A minibinder against an MPN domain protein

A tryptophan sat on a strand at one side of the binding site, and helices bearing leucines, an arginine and an aspartate formed the other. The target was an MPN domain-containing protein from a Gemmatimonadota bacterium. All structures and binding outcomes here were predictions, with no experimental measurement behind them.

Target sequence: MYRAHRRRSEALRPVWVRLIKEVDPSQPEPVQVRGPQDAVNLLRERAARELIEVFYVIALNSQSRVIAIQEVTRGILNSSLVHPREVFRLAIAFGAAGIIVAHNHPSGDPTPSADDRAITRQLVDAGRLLDIPVYDHLILGAARYLSFAEAGLL

Starting binder, 77 residues: SSSSDVVYSEEEIYELAERIREFGFDVEILYDEEDNIILIVDPVPNEDGTMSGQLFTFDEEGRQTTFRGILEEIERQ

Modelled complex:
């Protein structure tokens, strides 16, 4: 049987595969994230120690339980330092259902910058394509935080 | 809308792969035993010769399903 694939446009020999296993990341964790405050509680102590901006990712399973927490980058945050591949790396590796991203403002003021908004849009767009939604972006100030989701900014 | 509600034509699947690559991900286009397209994002070779990655599969109607999985390369008959 001849195939009607787009062989010409790819110019390479096709690779055929068989699915062996669907990986289930359901290993239980005690921590469930039901809202922004839960995610803040996971990060507050480590973020409070930082004198510079640090960008964090919380990877969650389909039951909103924490699979992993990772620091992705340090320093002045903008779209050239926050790369979608690095943000999603652990989520892809562990089969996360979605992620929450967060960073601190050492000034204590959680108001989003233009760069914070641009980074958020970029990551939300990447997550939509990957089918790993970004549930929220949290900005951690001194005693306060801002949730992009709660603020209608996602 | 969520990606699970989206229906893809074959051409749209190739376009999806390119859009994902534009964000900096590695994407390979693979075929199952029935010649349906599978996308694998950021594939990692395992010691036993299989590959792990985030898989995009598509049903007869083009509806996408996404999950982490393990694939083995097979020979064409």
């Amino acid at each position: 049987m001849y195939r009607a694939h787009r062989r010409r446009s790819e110019a390479l020999r096709p690779v055929w595969v068989r699915l062996i296993k669907e990986v289930d990341p359901s290993q239980p964790e005690p921590v469930q994230v039901r809202g922004p405050q839960d995610a803040v509680n996971l990060l507050r102590e480590r973020a409070a120690r930082e004198l510079i901006e640090v960008f964090y990712v919380i990877a969650l399973n389909s039951q909103s339980r924490v699979i992993a927490i990772q620091e992705v980058t340090r320093g002045i945050l903008n779209s050239s330092l926050v790369h979608p591949r690095e943000v999603f790396r652990l989520a892809i590796a562990f089969g996360a259902a979605g992620i929450i991203v967060a960073h601190n403002h050492p000034s204590g003021d959680p108001t989003p910058s233009a760069d914070d908004r641009a980074i958020t849009r970029q990551l939300v767009d990447a997550g939509r394509l990957l089918d790993i939604p970004v549930y929220d972006h949290l900005i951690l100030g001194a005693a306060r935080y801002l949730s992009f989701a709660e603020a209608g900014l996602l | 809308s969520s990606s699970s509600d989206v229906v893809y034509s074959e051409e749209e699947i190739y376009e999806l792969a390119e859009r994902i690559r534009e964000f900096g991900f590695d994407v390979e286009i693979l075929y199952d035993e029935e010649d349906n397209i599978i996308l694998i994002v950021d594939p990692v070779p395992n010691e036993d010769g299989t590959m792990s990655g985030q898989l995009f599969t598509f049903d007869e109607e083009g509806r996408q399903t996404t999950f982490r999985g393990i694939l083995e390369e097979i020979e064409r008959q």

The binder's first helix and following loop lay against the target's helices, while its strands met the strand carrying target Trp16. Each mutant was made from the best design so far, called the template, and compared with it.

Leu16Met with Tyr31Leu was a predicted regression from the template. Binder Leu16 had grazed target Leu129, while Tyr31, on a strand, had rested against target Pro14 and Trp16 and formed backbone hydrogen bonds with Val15 and Val17. The mutant could not be placed reliably, and neither substitution could be blamed alone.

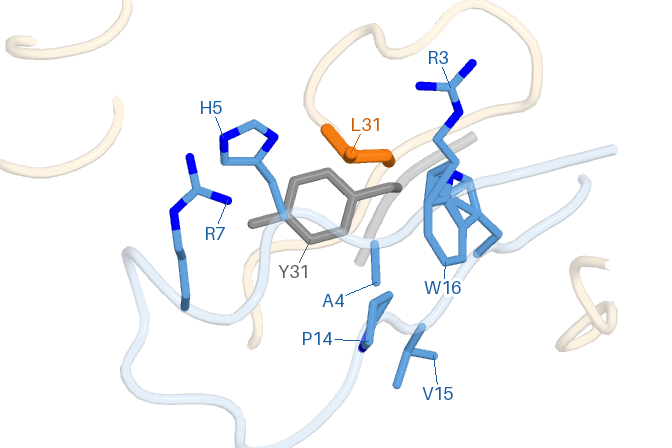
Tyr31Leu near target Pro14, Val15 and Trp16, with the old side chain gray, the new one orange and target residues blue. Throughout, dashed lines are the polar contacts of just the one model drawn; a bond that most other predictions lack is treated as absent in the text.

By the model's reckoning, Ile70Val bound more strongly and became the template. This strand position kept its backbone hydrogen bonds and packing with target Ile20 and Lys21 but lost touch with Val23. Valine preserves the branching that suits strands, though the contacts did not explain the gain.

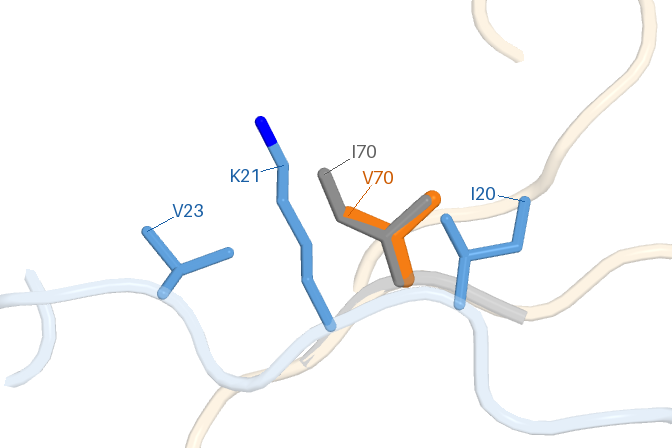
Ile70Val with target Ile20, Lys21 and Val23.

Arg76Lys was expected to weaken binding. Both side chains, in the binder's terminal loop, leaned on target Trp16. Arginine's flat guanidinium group may have suited the indole ring better than lysine's amine.

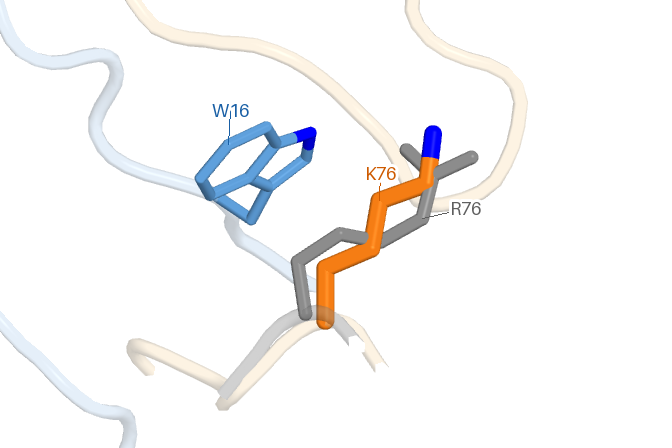
Arg76Lys beside target Trp16.

Set against the template, Tyr14Arg was inferior in computed binding. Neither residue at this position in the first helix made lasting contact with the target, so the interface offered no direct explanation.

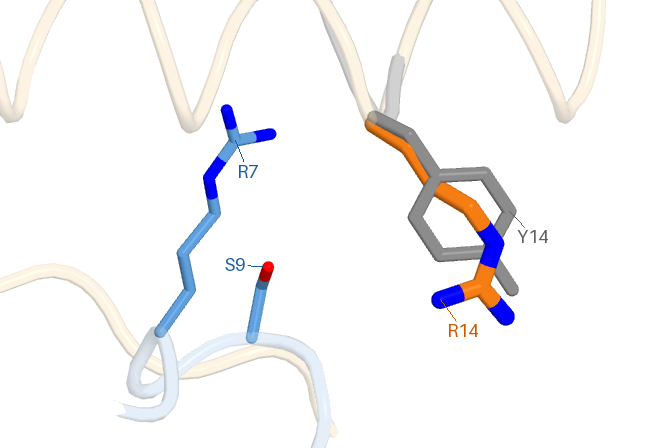
Tyr14Arg with target Arg7 and Ser9.

Phe25Met was predicted to bind far more weakly. From its loop, the binder's phenylalanine had nestled among target Pro84, Arg85, Phe88, Ile92 and Leu130, whereas the mutant had no dependable placement. This mostly nonpolar patch probably needed a broad, rigid ring that flexible methionine could not imitate.

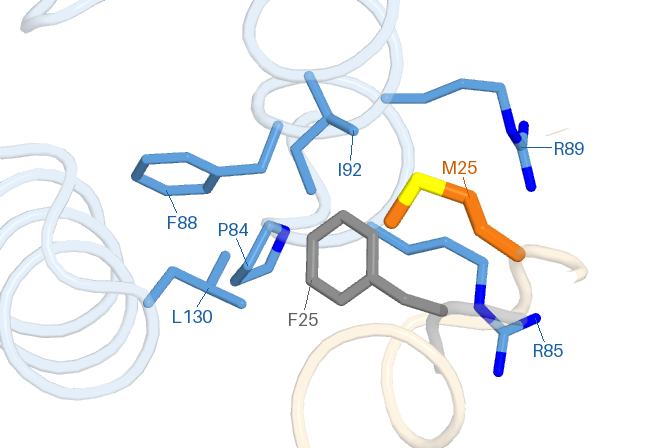
Phe25Met among target Pro84, Arg85, Phe88, Ile92 and Leu130.

Asp35Phe was a step backward in modelled binding. The aspartate, on a binder strand, had hydrogen-bonded to target Trp16, and with phenylalanine the binding arrangement became uncertain. Exchanging a small hydrogen-bond acceptor for a bulky ring may have been the cost.

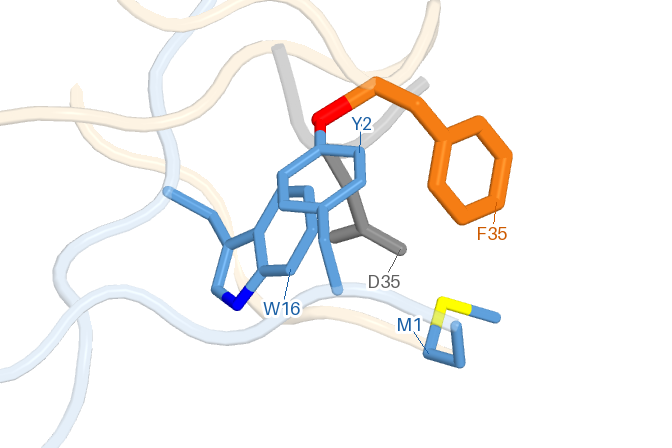
Asp35Phe near target Trp16.

The model rated Ser2Lys a stronger binder, and it was carried forward. The serine, in the first strand, had only brushed target Asp131. Lysine reached the backbone of target Ala97 and Asp131 with hydrogen bonds and lay against Ala97, while binder Ser1 gained a backbone hydrogen bond to target Glu22. The extra reach probably helped.

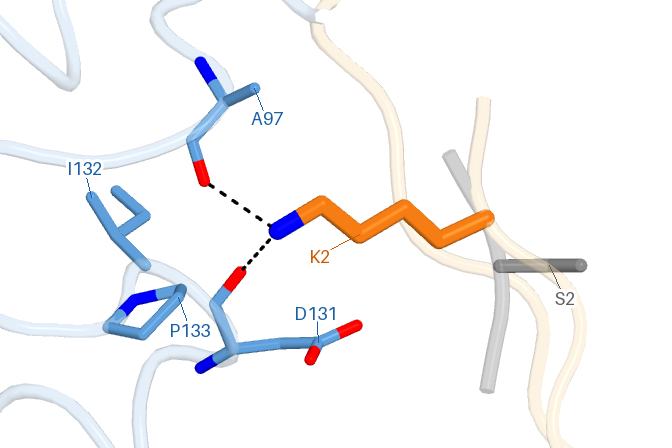
Ser2Lys with target Ala97 and Asp131.

Phe23Tyr with Thr57Met was expected to strengthen binding, and both joined the template. In the first helix, tyrosine kept the ring's contacts with target Pro84, Asp125, Ala126 and Leu129 but lost Gln122. Met57, on a strand, grazed target Leu19, where threonine had made no stable contact. Their contributions could not be separated.

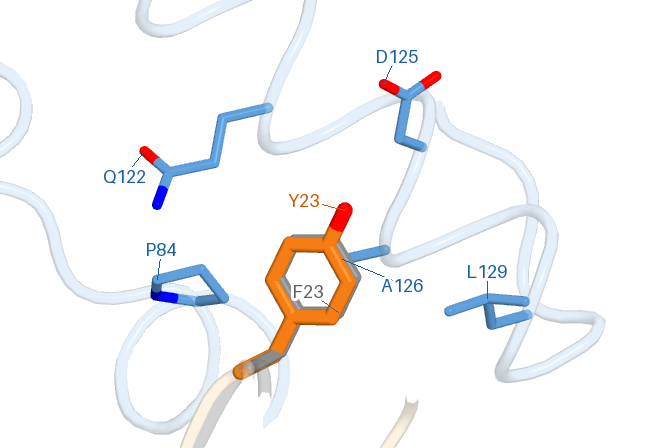
Phe23Tyr against target Pro84, Gln122, Asp125, Ala126 and Leu129.

Combining Tyr23Trp, Tyr31Met, Phe67Leu and Glu73Trp gave far inferior computed binding. Binder Tyr23 had covered the target's helices, Tyr31 had paired with its strand, Phe67 had touched target Leu19 and Glu22, and Glu73 had met Val15. No convincing complex emerged, and any of these changes could have been responsible.

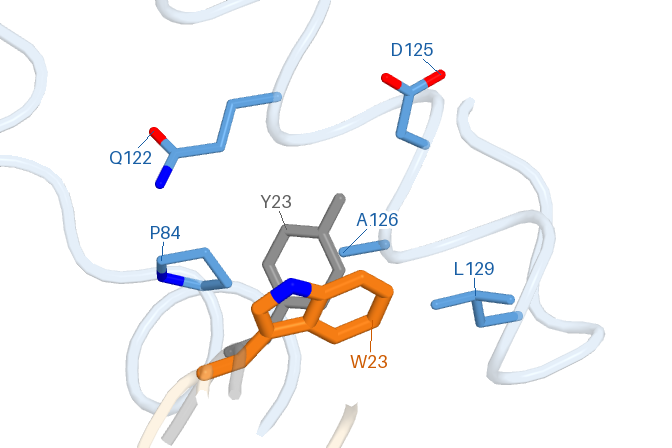
Tyr23Trp near target Pro84, Asp125 and Leu129, with the mutant laid onto the earlier design's pose.

Leu30Phe was predicted to bind much more weakly than the template. Both residues at this strand position pressed on target Val15 and Val17. With those partners unchanged, one possible reason was that the larger ring fitted poorly against the valines.

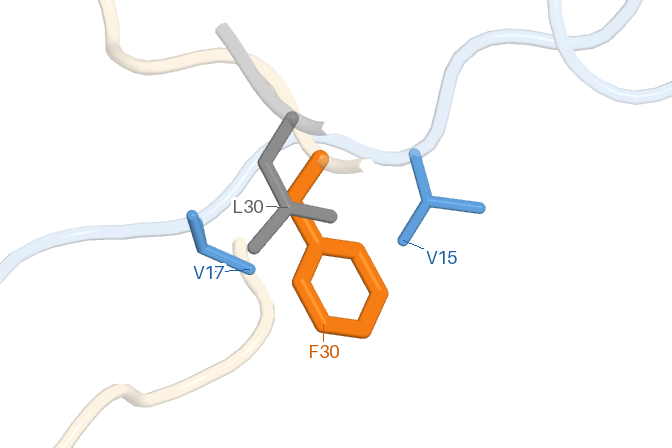
Leu30Phe against target Val15 and Val17.

Asp42Gln brought essentially no change in predicted binding and was not kept. This loop residue traded a salt bridge with target Arg85 for contact with Ile92, and binder Gln54 gained packing against target Ile132. The salt bridge seemed replaceable.

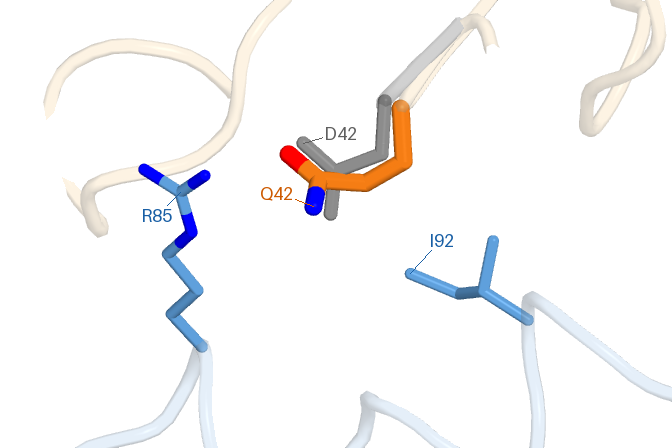
Asp42Gln with target Arg85 and Ile92.

By the model's reckoning, Leu16Arg, Ile20Leu, Asp26Pro and Phe67Leu together bound more strongly, and all entered the template. In the first helix, Arg16 lay along target Leu129, which leucine had only grazed, and hydrogen-bonded to its backbone. Binder Leu20 added target Leu130 to its Leu129 contact. In the loop, Pro26 replaced a salt bridge to target Arg85 with packing, while strand residue 67 lost touch with target Leu19 and Glu22.

The binder also shifted. Its Arg19 formed a salt bridge and its Tyr23 a hydrogen bond with target Asp125, and its Tyr31 met target Arg7, while the hydrogen bonds from Ser1 and Lys2 disappeared. A closer fit between the helices plausibly outweighed the losses, but no single substitution could claim the credit.

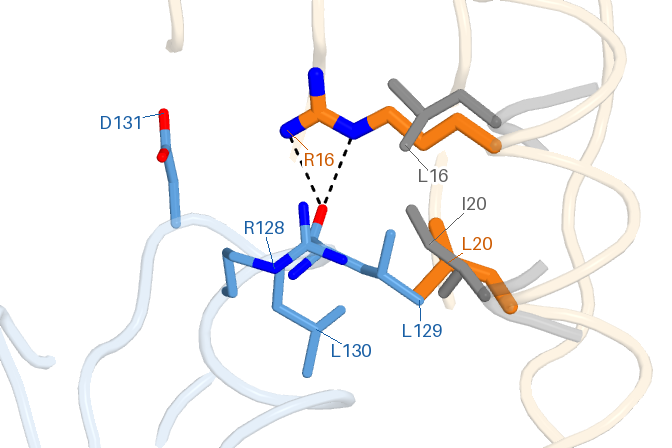
Leu16Arg and Ile20Leu near target Leu129 and Leu130, with the old binder laid onto the new pose.

Glu73Lys was expected to leave binding about the same and was set aside. Either charge at this strand position rested on target Val15, suggesting that charge mattered little there. The binder moved, regaining hydrogen bonds near its amino terminus but losing packing against target Arg7, Leu130 and Ile132.

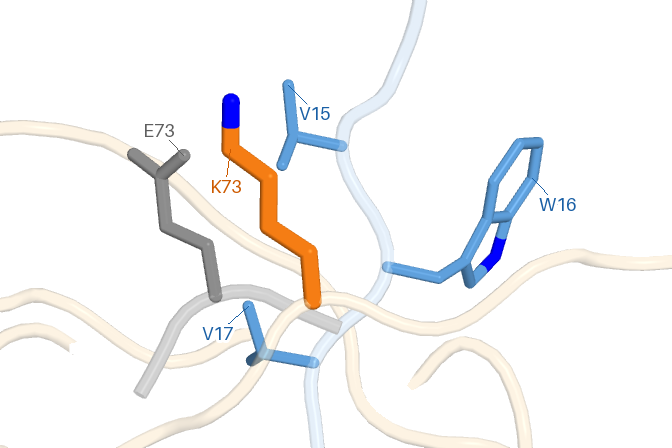
Glu73Lys beside target Val15.

Phe56Ile was practically indistinguishable from the template in computed binding, so phenylalanine stayed. This strand position kept contact with target Leu130 and lost Asp131. A smaller nonpolar side chain apparently sufficed.

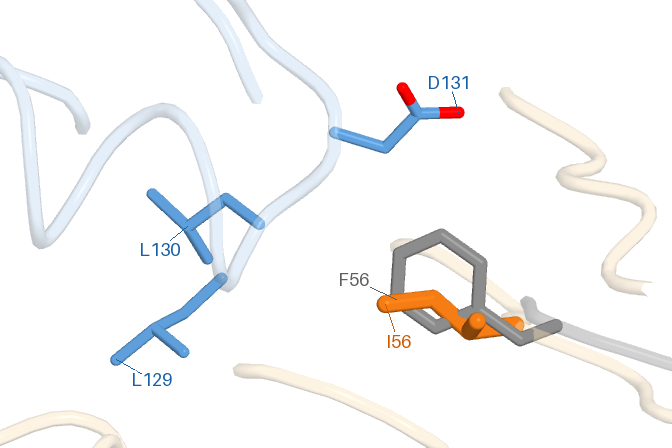
Phe56Ile with target Leu130 and Asp131.

Gly53Gln was predicted to bind more weakly. The glycine, on a strand, had skimmed target Ile92. Glutamine found no lasting partner, and binder Val41 lost contact with target Leu130, so the added side chain may have disturbed nearby packing.

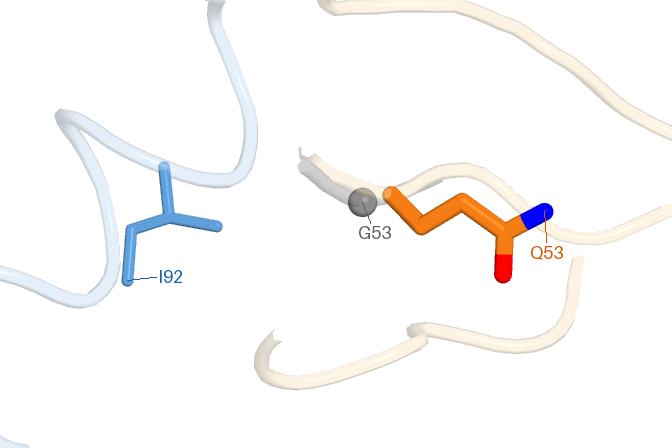
Gly53Gln near target Ile92.

Tyr23Val with Tyr31Trp was a large predicted regression. Binder Val23 touched only target Pro84, giving up Gln122, Ala126, Leu129 and the hydrogen bond to Asp125, and binder Arg19 lost its salt bridge too. At position 31, contact moved from target Arg7 to Arg8. Stripping the ring from the helix seemed the likelier cause, though it was not tested alone.

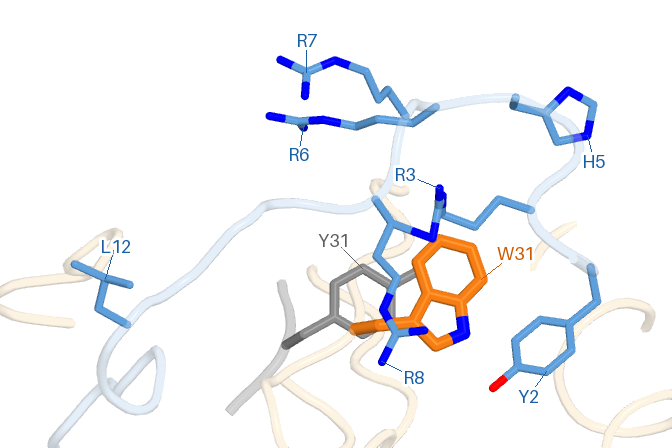
Tyr31Trp near target Arg7 and Arg8.

The model judged Phe25Leu, Asp42Phe, Thr50Ile and Arg68Met together a far weaker binder. Binder Leu25 retained only target Arg85 and Leu130, and Phe42 lost the Arg85 salt bridge and hardly reached Ile92. Position 50 remained out of steady contact, while Met68 kept target Gly95 and added packing and backbone pairing with Ile20. The binder shifted, its Pro26 leaving target Arg85, and new contacts with Arg8 and Arg89 did not compensate. The result echoed Phe25Met without isolating that position.

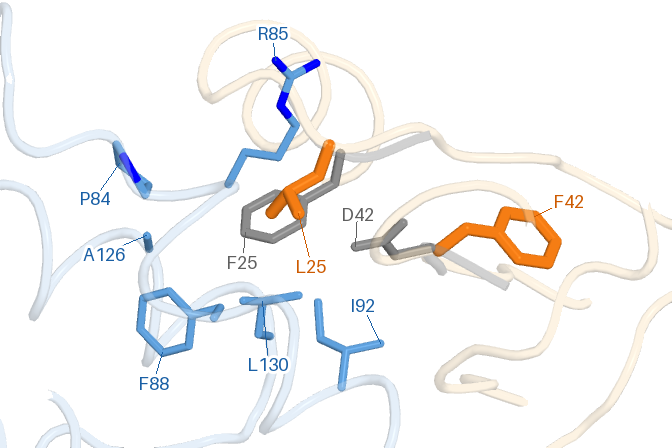
Phe25Leu and Asp42Phe near target Arg85, Phe88, Ile92 and Leu130.

Asp32Ile with Glu72Trp was expected to leave binding roughly unchanged, and neither was kept. Both strand positions went from little or no contact to packing, Ile32 against target Tyr2, Arg3 and Ala4, and Trp72 against Val17 and Leu19. In the shifted complex, binder Arg68 gained a salt bridge to target Asp131, while binder Val41 left target Leu130. Broader contact evidently did not guarantee a better prediction.

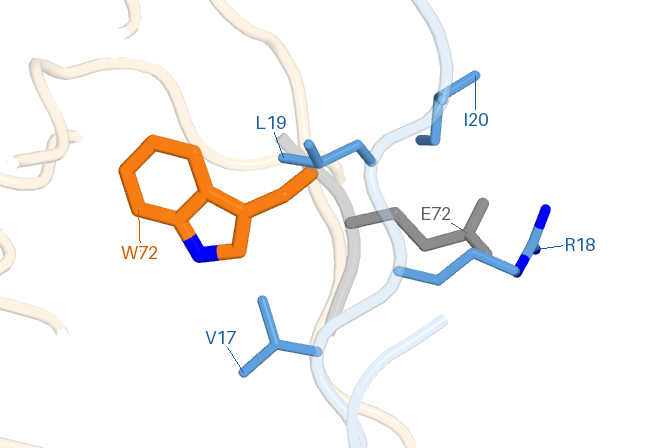
Glu72Trp with target Val17 and Leu19.

Glu10Arg proved inferior in computed binding. The glutamate, in the first helix, had formed a salt bridge with target Arg7, whereas arginine held no contact. Reversing the charge probably turned attraction into repulsion.

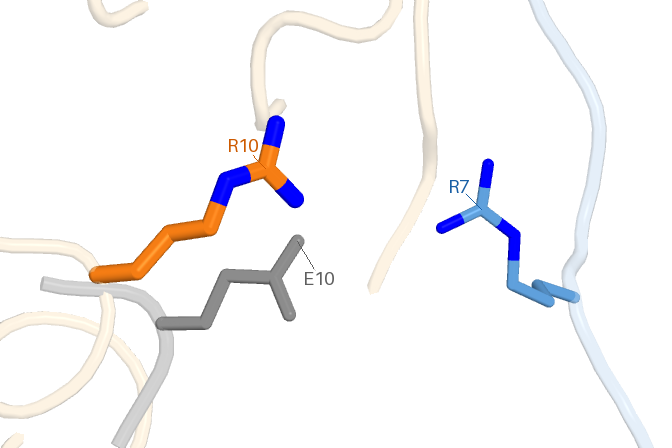
Glu10Arg near target Arg7.

The best design overall was therefore the template carrying Ser2Lys, Leu16Arg, Ile20Leu, Phe23Tyr, Asp26Pro, Thr57Met, Phe67Leu and Ile70Val. It was predicted to bind far better than the starting design, with a confidently modelled interface.

Final binder: SKSSDVVYSEEEIYERAERLREYGFPVEILYDEEDNIILIVDPVPNEDGTMSGQLFMFDEEGRQTTLRGVLEEIERQ

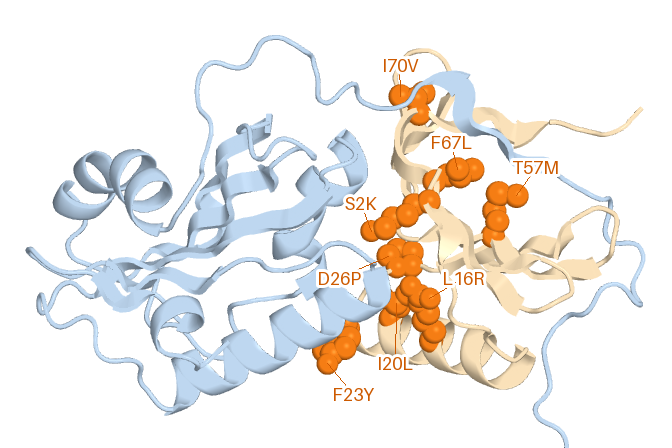
The final complex, with the target pale blue, the binder pale orange and side chains that differ from the start as orange spheres.

The predictions favored a binder that covered the target's helices with aromatic rings: phenylalanine at 25 against target Pro84, Phe88, Ile92 and Leu130, and tyrosine at 23 across Asp125, Ala126 and Leu129. Binder Arg16 and Leu20, adopted within a group, added contact around target Leu129, and binder Arg19 paired with target Asp125. Along the target's strand, the predictions preferred leucine at 30, valine at 70 and arginine at 76. They also favored an acid at 10 for target Arg7, aspartate at 35 and tyrosine at 14.

Binder positions 42, 56 and 73 tolerated the alternatives tried singly. The changes to avoid, by these predictions, were removing the ring at 25, adding bulk at 30 or 53, and placing a positive charge at 10. Every mutant that replaced Tyr23 or Tyr31 also fared worse, though always alongside other substitutions.